# A nanobody interface with an FtrD-like domain

The starting design is a 113-residue nanobody (VHH) that sits against a helical stretch of its target, with loops reaching to either side. The target, possibly a single domain, is the membrane iron-sulfur containing protein FtrD-like domain-containing protein of a Peptococcaceae bacterium. Nothing here is measured: all structures and effects are predicted.

Target sequence: MSSGGELIINKEDITKTASFYPYESNGTYMEIIAVRANDDTVRTALNTCQVCYSSGRGYYEQLGDVLICNNCGNQFTIDQIEKIKGGCNPVPILDDMKTENDDQIAINAESLAAFEPLFANWKR

Starting binder sequence: EVQLVESGGGVVQPGGSLRLSCVASRIGYILENIAWYRQTPGNQRDWLATIALNGVARYADSVKGRFTVSRDNAKNTVYLQMNSLRPEDTALYYCRDLYEGYWGQGTLVTVSS

This is the structural model for those sequences.
């Protein structure tokens, strides 16, 4: 589990089955979703959303090509991650929060720290 | 497109205080997860604090104990209270919607005698 530094995602490890990366920021546990979309890009998002984050069940599980929120039951396709915003969509990791080359995505630690409030009560 | 609008910047002596405000330009746009950043010329914007809609807040180590982020949901406004200001706090201060990525235009804070 990564803690306090950049979160490094090796793109060769990422498939159409979502990976959930544990991370600790200043004592706050969080998870980052990485998954390969149909256009062969790797999509990154928080394993929580702007609506359900305080519910204790505000995390996703994958069923086929969708992620399902365990609180509200809404479904979001893998192709929607980063592309469709609003409601209970997974909170995207924006382009200025990460660097990407052919091999890796590196998510900067300060951007992850900024999301700590969303992970205070997100998962029981 | 929504713009966030910061206000409350100005010139203050070392040791002084300022309160910054962040509002949305569009009527009906609810401020949710809002972060404050600051920037000096030639540098990246540095994260300072985030407050979620439910009031949970977190701070960068550089400002803990001196800065407080708060919100008044009835006014749809987020505040940054800055106390014990130092010359190195001189910067352009921005609020940001962390979900949509919207930035404000910035409000200048100058700490000098």
């Amino acid at each position: 589990m990564s803690s306090g530094g950049e979160l490094i995602i090796n793109k060769e490890d990422i498939t159409k089955t979502a990976s959930f990366y544990p991370y600790e920021s200043n004592g706050t546990y969080m998870e980052i979703i990485a998954v390969r979309a149909n256009d062969d890009t790797v999509r990154t998002a928080l394993n929580t959303c702007q609506v359900c984050y305080s519910s204790g069940r505000g995390y996703y599980e994958q069923l086929g090509d969708v992620l399902i929120c365990n609180n509200c039951g809404n479904q979001f396709t893998i192709d929607q991650i980063e592309k469709i915003k609003g409601g209970c969509n997974p909170v995207p990791i924006l382009d200025d929060m990460k660097t990407e080359n052919d091999d890796q995505i590196a998510i900067n630690a300060e951007s992850l720290a900024a999301f700590e409030p969303l992970f205070a009560n997100w998962k029981r | 497109e929504v713009q966030l609008v910061e206000s409350g910047g100005g010139v203050v002596q070392p040791g002084g205080s300022l309160r910054l405000s962040c509002v949305a330009s569009r009527i009906g746009y609810i401020l949710e997860n809002i972060a404050w950043y600051r920037q000096t010329p030639g540098n990246q914007r540095d994260w300072l604090a985030t407050i979620a809609l439910n009031g949970v807040a977190r701070y960068a180590d550089s400002v803990k104990g001196r800065f407080t982020v708060s919100r008044d949901n009835a006014k749809n406004t987020v505040y940054l209270q800055m106390n014990s200001l130092r010359p190195e706090d001189t910067a352009l201060y921005y609020c940001r919607d962390l979900y949509e990525g919207y930035w404000g235009q910035g409000t200048l804070v100058t700490v000098s005698s």

Numbering runs sequentially along each chain, without an antibody scheme. The binder's Trp47, Thr50, Val56, Arg58 and Leu98 cover the target's helical residues between Glu110 and Pro117. Binder Ala52 and Asn54 meet target Tyr53, while binder Glu32 and Tyr99 meet target Gln50. Each design is compared with the parent sequence, the best found up to that point.

## CDR2 and its neighbouring loops

Carrying N54D, the nanobody is predicted to bind more strongly than the parent sequence. In CDR2, Asn54 lies against target Tyr53 and shares a backbone hydrogen bond with it. Aspartate keeps both interactions and adds a further hydrogen bond, plausibly because a carboxylate is a good acceptor of nearly the same shape. N54D is carried forward.

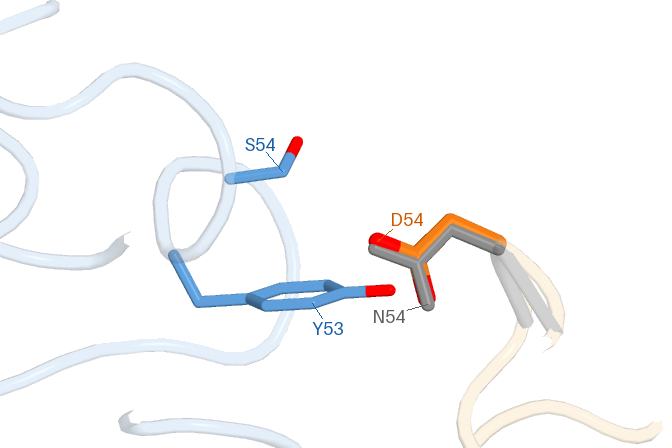
N54D beside target Tyr53 and Ser54, with the old side chain gray, the new one orange and target residues blue. Dashes in these pictures mark polar contacts in a single prediction; the text goes by what most predictions agree on, which may be fewer bonds.

Against the target, T50V+V56A+Y99V+G101V is modelled as a far worse binder than the parent sequence. No reliable complex emerges, so only the former contacts can be described. Binder Thr50 hydrogen-bonds to the backbone of target Ala114, which a valine side chain cannot do. Smaller residues at binder positions 56 and 99 may also cover less of target Pro117 and the loops around Gln50 and Val91.

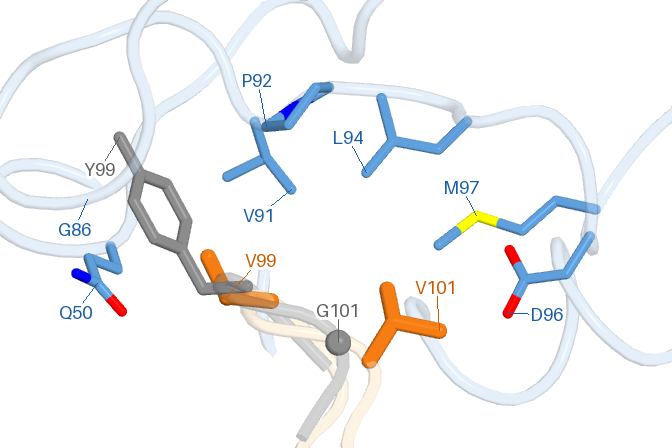
Y99V+G101V near target Gln50, Gly86, Val91, Pro92 and Leu94.

Predicted binding after E32F+T50K+A52F+R58L deteriorates sharply, and the binder's placement is uncertain. These mutations remove the groups that hydrogen-bond to target Gln50 and Ala114 and form a salt bridge with target Glu116. They also put a bulky ring where alanine meets target Tyr53. Any of these changes could contribute.

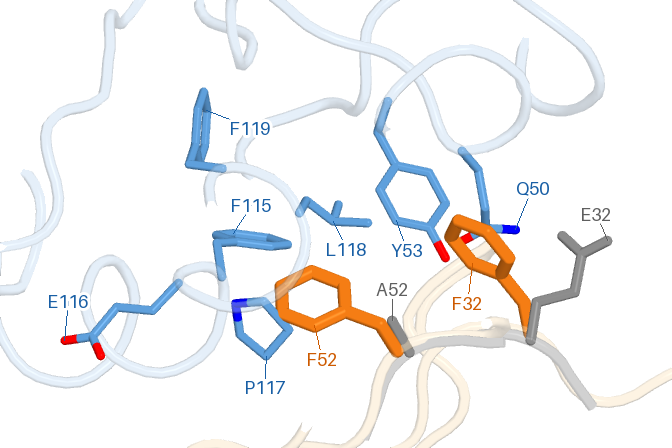
E32F+A52F laid onto the earlier design's pose, near target Gln50, Tyr53, Pro117 and Leu118.

For A52L+E100K, the computed consequence is a large loss in binding. Leu52 reaches beyond target Tyr53 to Pro117 and Leu118, while Lys100 in CDR3 only grazes target Lys85 and Leu94. Binder Trp103 gains a hydrogen bond to target Asp96, but binder Glu32, Asn33 and Trp47 all lose packing. The larger leucine may be nudging the nanobody out of position.

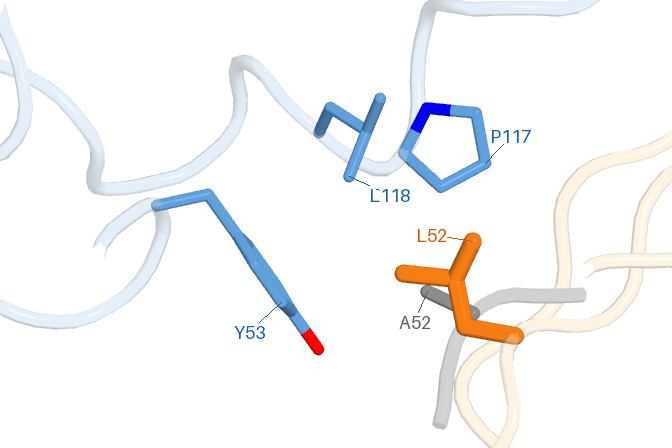
A52L among target Tyr53, Pro117 and Leu118.

## CDR1 and the surface around target Gln50

With E32Y+L53R+A57T+Y99I, the nanobody is expected to be a stronger binder than the parent sequence. Binder Leu53 only brushes the target, whereas arginine, a long hydrogen-bond donor, bonds to target Gln50 and makes packing and backbone contacts with target Tyr53. This may offset losses nearby: Tyr32 gives up the glutamate's bond to Gln50, and Ile99 retains only Gln50 and Val91 from the tyrosine's broad footprint. Thr57 stays peripheral, and binder Glu100 gains a backbone hydrogen bond with target Lys85. No single mutation can be credited, and all four are kept.

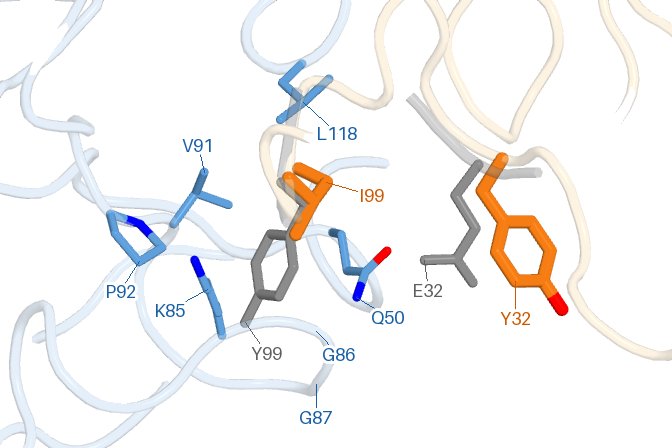
Y99I+E32Y near target Gln50, Lys85, Gly86, Val91 and Pro92.

The G28F+N33L variant is modelled as a better binder than the parent sequence. In CDR1, Leu33 exchanges the asparagine's hydrogen bond with target Gln50 for contact with target Phe115 and Leu118, a nonpolar patch that suits an aliphatic side chain. Binder Tyr32, Thr50 and Glu100 gain packing, although Arg53 loses some. Position 28 makes no lasting contact, so Leu33 is the likelier cause, though it is not tested alone. Both mutations join the parent sequence.

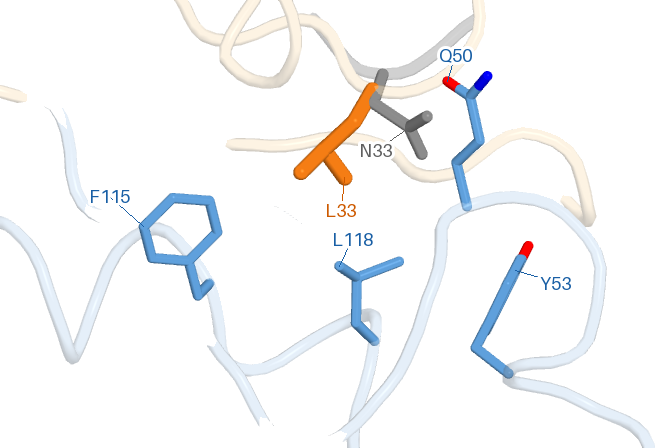
N33L among target Gln50, Tyr53, Phe115 and Leu118.

## The helical face and its flanks

Computed binding after A52I+R58L falls steeply. Leu58 still rests on target Glu116 and Pro117 but cannot form the arginine's salt bridge. Ile52 extends from target Tyr53 to Pro117, while binder Asp54 loses its backbone hydrogen bond and Trp47 and Thr50 lose some contact with the helix. Crowding and lost charge pairing are both plausible causes.

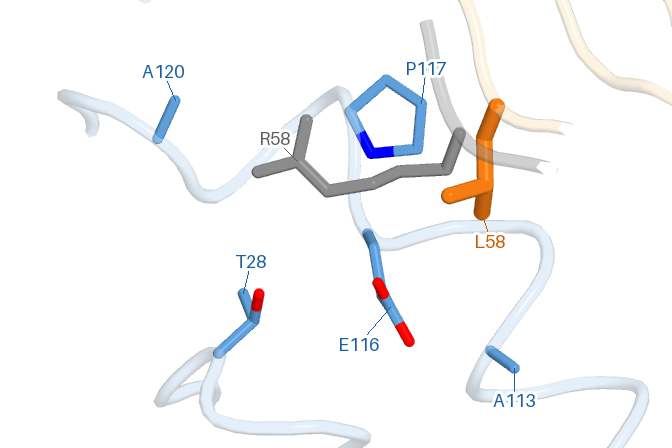
R58L beside target Ala113, Glu116 and Pro117.

The predicted effect of V56M+R58Y+R96A+I99H on complex formation is a large loss, and the model finds no dependable arrangement. The two replaced arginines form the parent's salt bridges to target Glu116 and Asp96, which tyrosine and alanine cannot reproduce. The nonpolar contacts with target Pro117 and Val91 are altered too, so the cause remains unresolved.

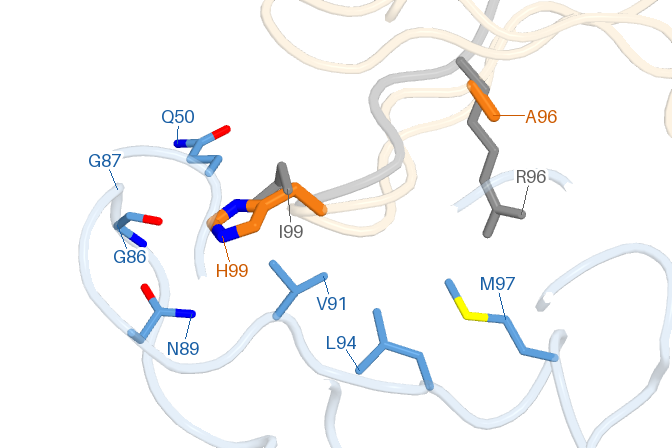
I99H+R96A near target Gln50, Val91, Leu94 and Met97.

Carrying T50I alone, the nanobody is probably a far weaker binder than the parent sequence. Isoleucine still touches target Ala114 but loses the hydrogen bond to its backbone and the contact with Pro117. In the framework, binder Trp47 also loses its backbone bond with target Glu110 and its contact with Ala113. Replacing a hydroxyl with a larger nonpolar group seems to unseat this side of the interface.

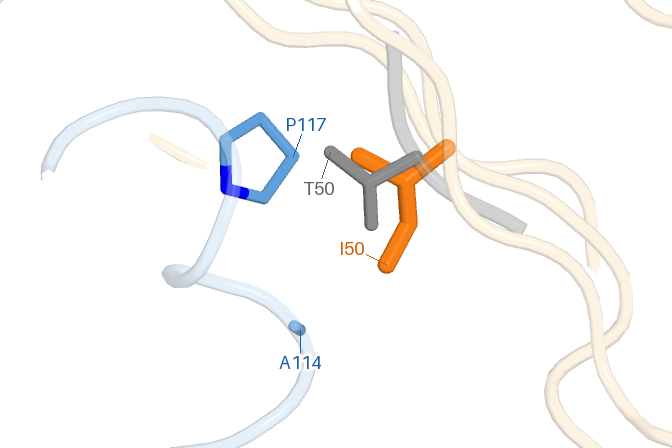
T50I beside target Ala114 and Pro117.

Against the target, Y32R+R58S+R96Q+L98I is a worse predicted binder than the parent sequence. Ser58 hydrogen-bonds to target Glu116 and binder Gln96 grazes target Asp96, so neither salt bridge survives. Arg32 has little contact with target Gln50, while Ile98 preserves the leucine's contacts. Neutral polar groups may be poor substitutes for the positive charges.

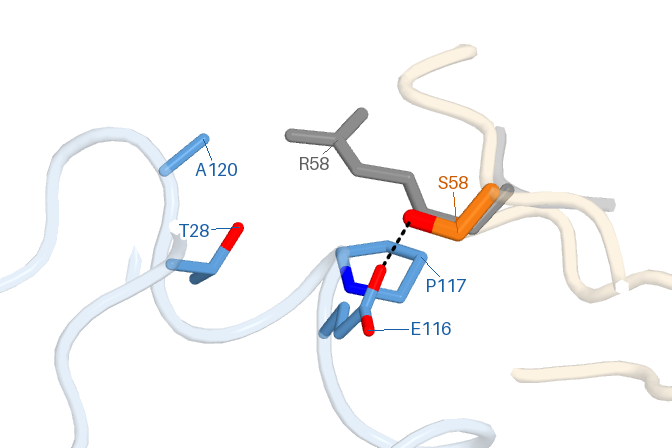
R58S near target Glu116, Pro117 and Ala120.

Modelled binding after R58Y+R96K deteriorates. Binder Lys96 maintains the salt bridge with target Asp96. Tyr58 spreads over more of the target than arginine and hydrogen-bonds to its Asn26 and Glu116, but carries no charge. The broader contact apparently fails to replace the ion pair, although lysine may also contribute to the decline.

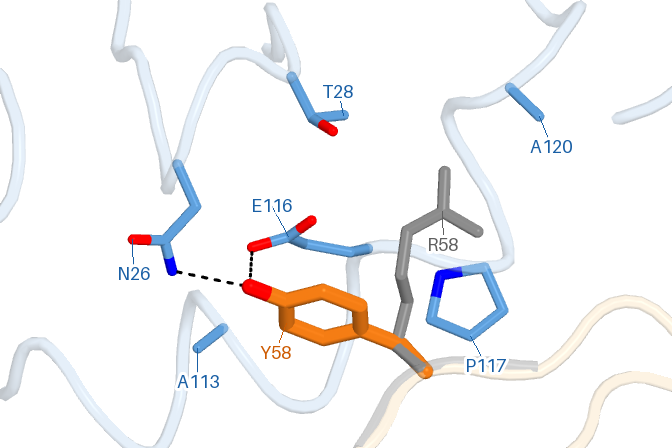
R58Y among target Asn26, Ala113, Glu116 and Pro117.

Y32G+D54G+T57A+G101K brings a large computed loss in binding. The glycines remove the binder's contact from position 32 to target Gln50 and nearly all interaction between position 54 and target Tyr53, and may loosen their loops. Ala57 remains marginal. Lys101 forms a new salt bridge with target Asp96, which does not rescue the combination.

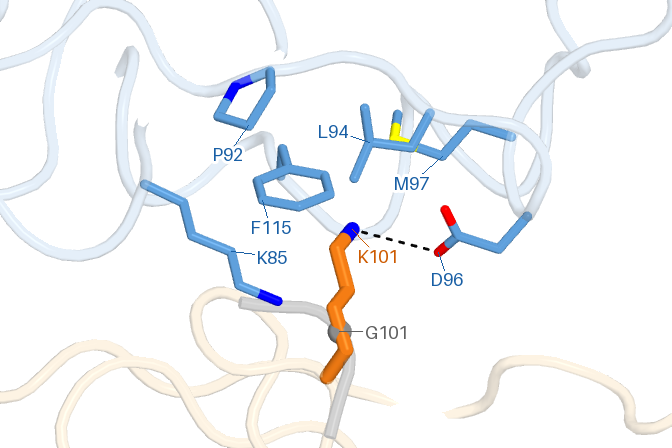
G101K near target Leu94, Asp96 and Met97.

With T50S, the nanobody is predicted to bind about as well as the parent sequence. Serine keeps the hydrogen bond to the backbone of target Ala114 and the contact with Pro117, with modest repacking nearby. Set beside T50I, this suggests that a small hydroxyl-bearing side chain matters more than threonine's methyl group. The parent retains Thr50.

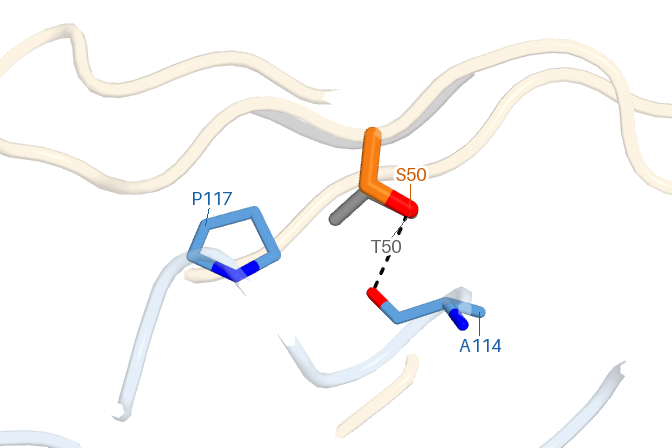
T50S beside target Ala114 and Pro117.

The T50K+A52P variant is expected to be a far worse binder than the parent sequence, and its position on the target cannot be established. Lysine puts a long, charged chain where the hydroxyl meets target Ala114. Proline, replacing the alanine against target Tyr53, could additionally distort CDR2.

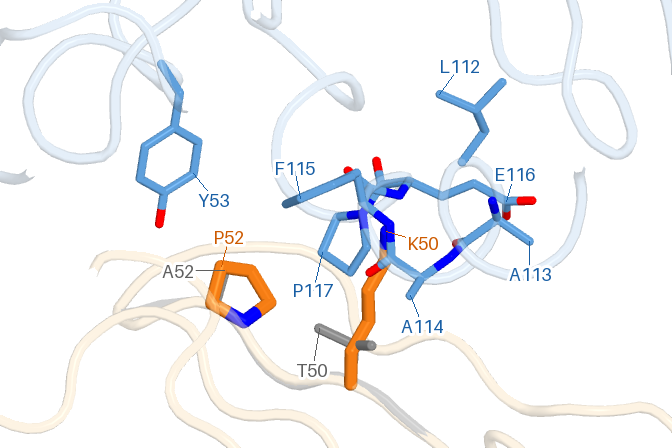
T50K+A52P laid onto the earlier design's pose, near target Tyr53, Ala114 and Pro117.

## CDR3 and its partnership with CDR2

Predicted binding after L98I remains comparable. Both isomers lie against target Ala114 and Phe115, so this nonpolar site seems to accept either branching pattern. The decline with Y32R+R58S+R96Q+L98I therefore probably comes from the other mutations. Leu98 stays in the parent sequence.

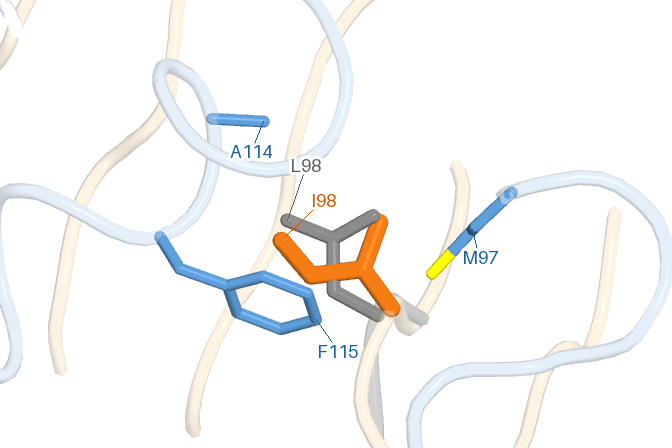
L98I beside target Met97, Ala114 and Phe115.

E100K makes essentially no computed difference to complex formation and is not adopted. Lysine still lies along target Lys85, although the backbone hydrogen bond disappears. Tolerance of a charge reversal suggests that charge matters little here. It also points to A52L as the likelier problem in A52L+E100K, albeit on an earlier parent.

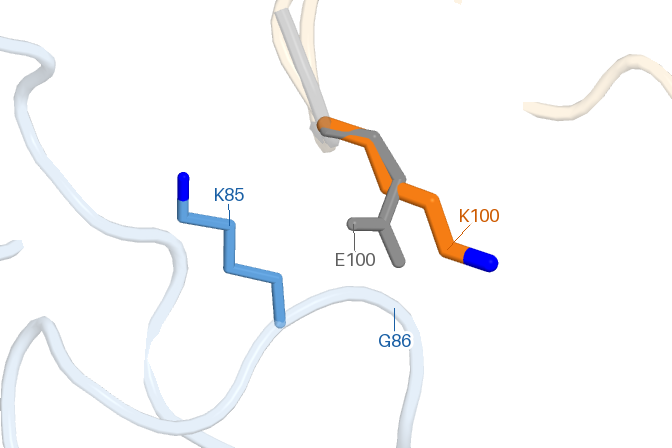
E100K beside target Lys85 and Gly86.

Carrying T50M+V56Y+T57M+E100W, the nanobody is probably a much weaker binder than the parent sequence, and no trustworthy complex is obtained. Every mutation adds bulk, facing either target Ala114 and Pro117 or target Lys85. Loss of the binder's Thr50 hydroxyl fits the earlier pattern but cannot be separated from the rest.

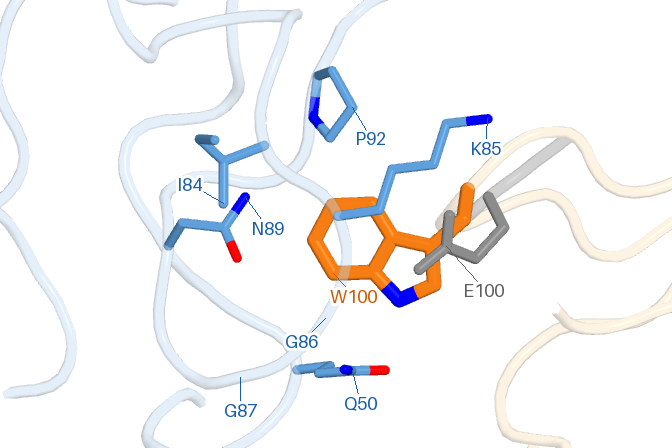
E100W near target Gln50, Lys85, Gly86 and Pro92.

Against the target, R53K+V56I+R58I+L98K is modelled as a worse binder than the parent sequence. Binder Lys53 loses the backbone hydrogen bond with target Tyr53, and Ile58 the salt bridge with target Glu116, while Ile56 still covers Pro117. Lys98 brings charge to a nonpolar site, keeping target Phe115 but losing Ala114. Binder Trp47 also loses part of its hold on the helix, so several small disruptions may be adding up.

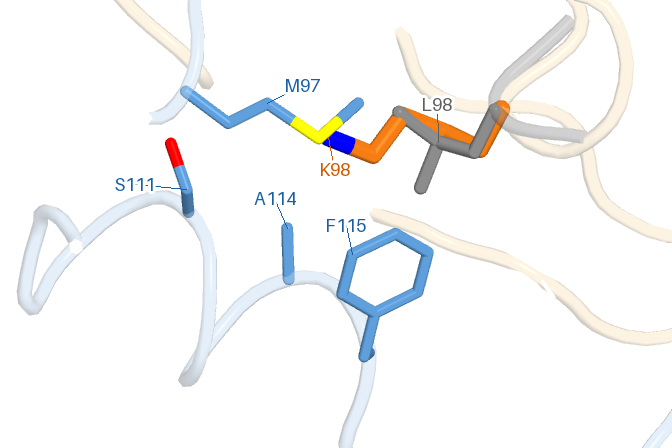
L98K among target Met97, Ser111, Ala114 and Phe115.

## The complex as a whole

The best design carries G28F+E32Y+N33L+L53R+N54D+A57T+Y99I. It is predicted to bind far better than the starting design, with a confidently modelled interface.

Final binder sequence: EVQLVESGGGVVQPGGSLRLSCVASRIFYILYLIAWYRQTPGNQRDWLATIARDGVTRYADSVKGRFTVSRDNAKNTVYLQMNSLRPEDTALYYCRDLIEGYWGQGTLVTVSS

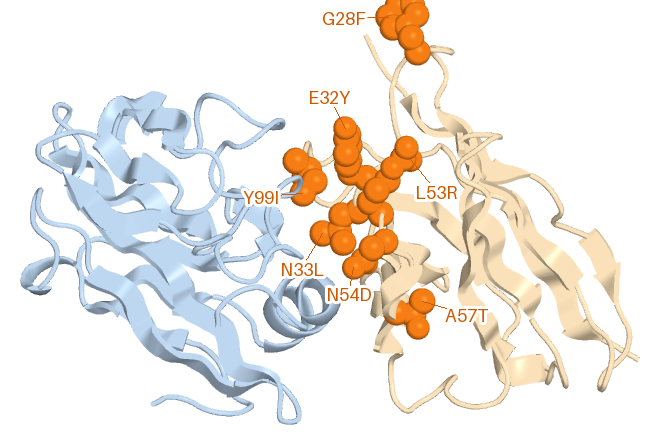
The final complex, with the target pale blue, the binder pale orange and side chains that differ from the start shown as orange spheres.

## What the target asks of a binder

Along the target helix, the predictions favor threonine or serine at binder position 50, bonded to the backbone of Ala114, and arginine at 58, paired with Glu116. Leucine or isoleucine at binder position 98 and leucine at 33 suit the target's nonpolar patch of Ala114, Phe115 and Leu118. Binder Trp47, never mutated, and Val56 complete this face.

On the flanks, the predictions favor aspartate at binder position 54 and a small alanine at 52 against target Tyr53, with binder Arg53 alongside. Binder Tyr32 and Ile99 cover target Gln50, and binder Arg96 pairs with target Asp96, whereas position 100 accepts either glutamate or lysine.

The main things to avoid are a large or nonpolar residue at binder position 50, added bulk at 52 and loss of the charge at 58, though the last two are seen only in combinations. Additional contacts do not by themselves improve predicted binding, and they appear least useful when they disturb the binder's seat on the helix.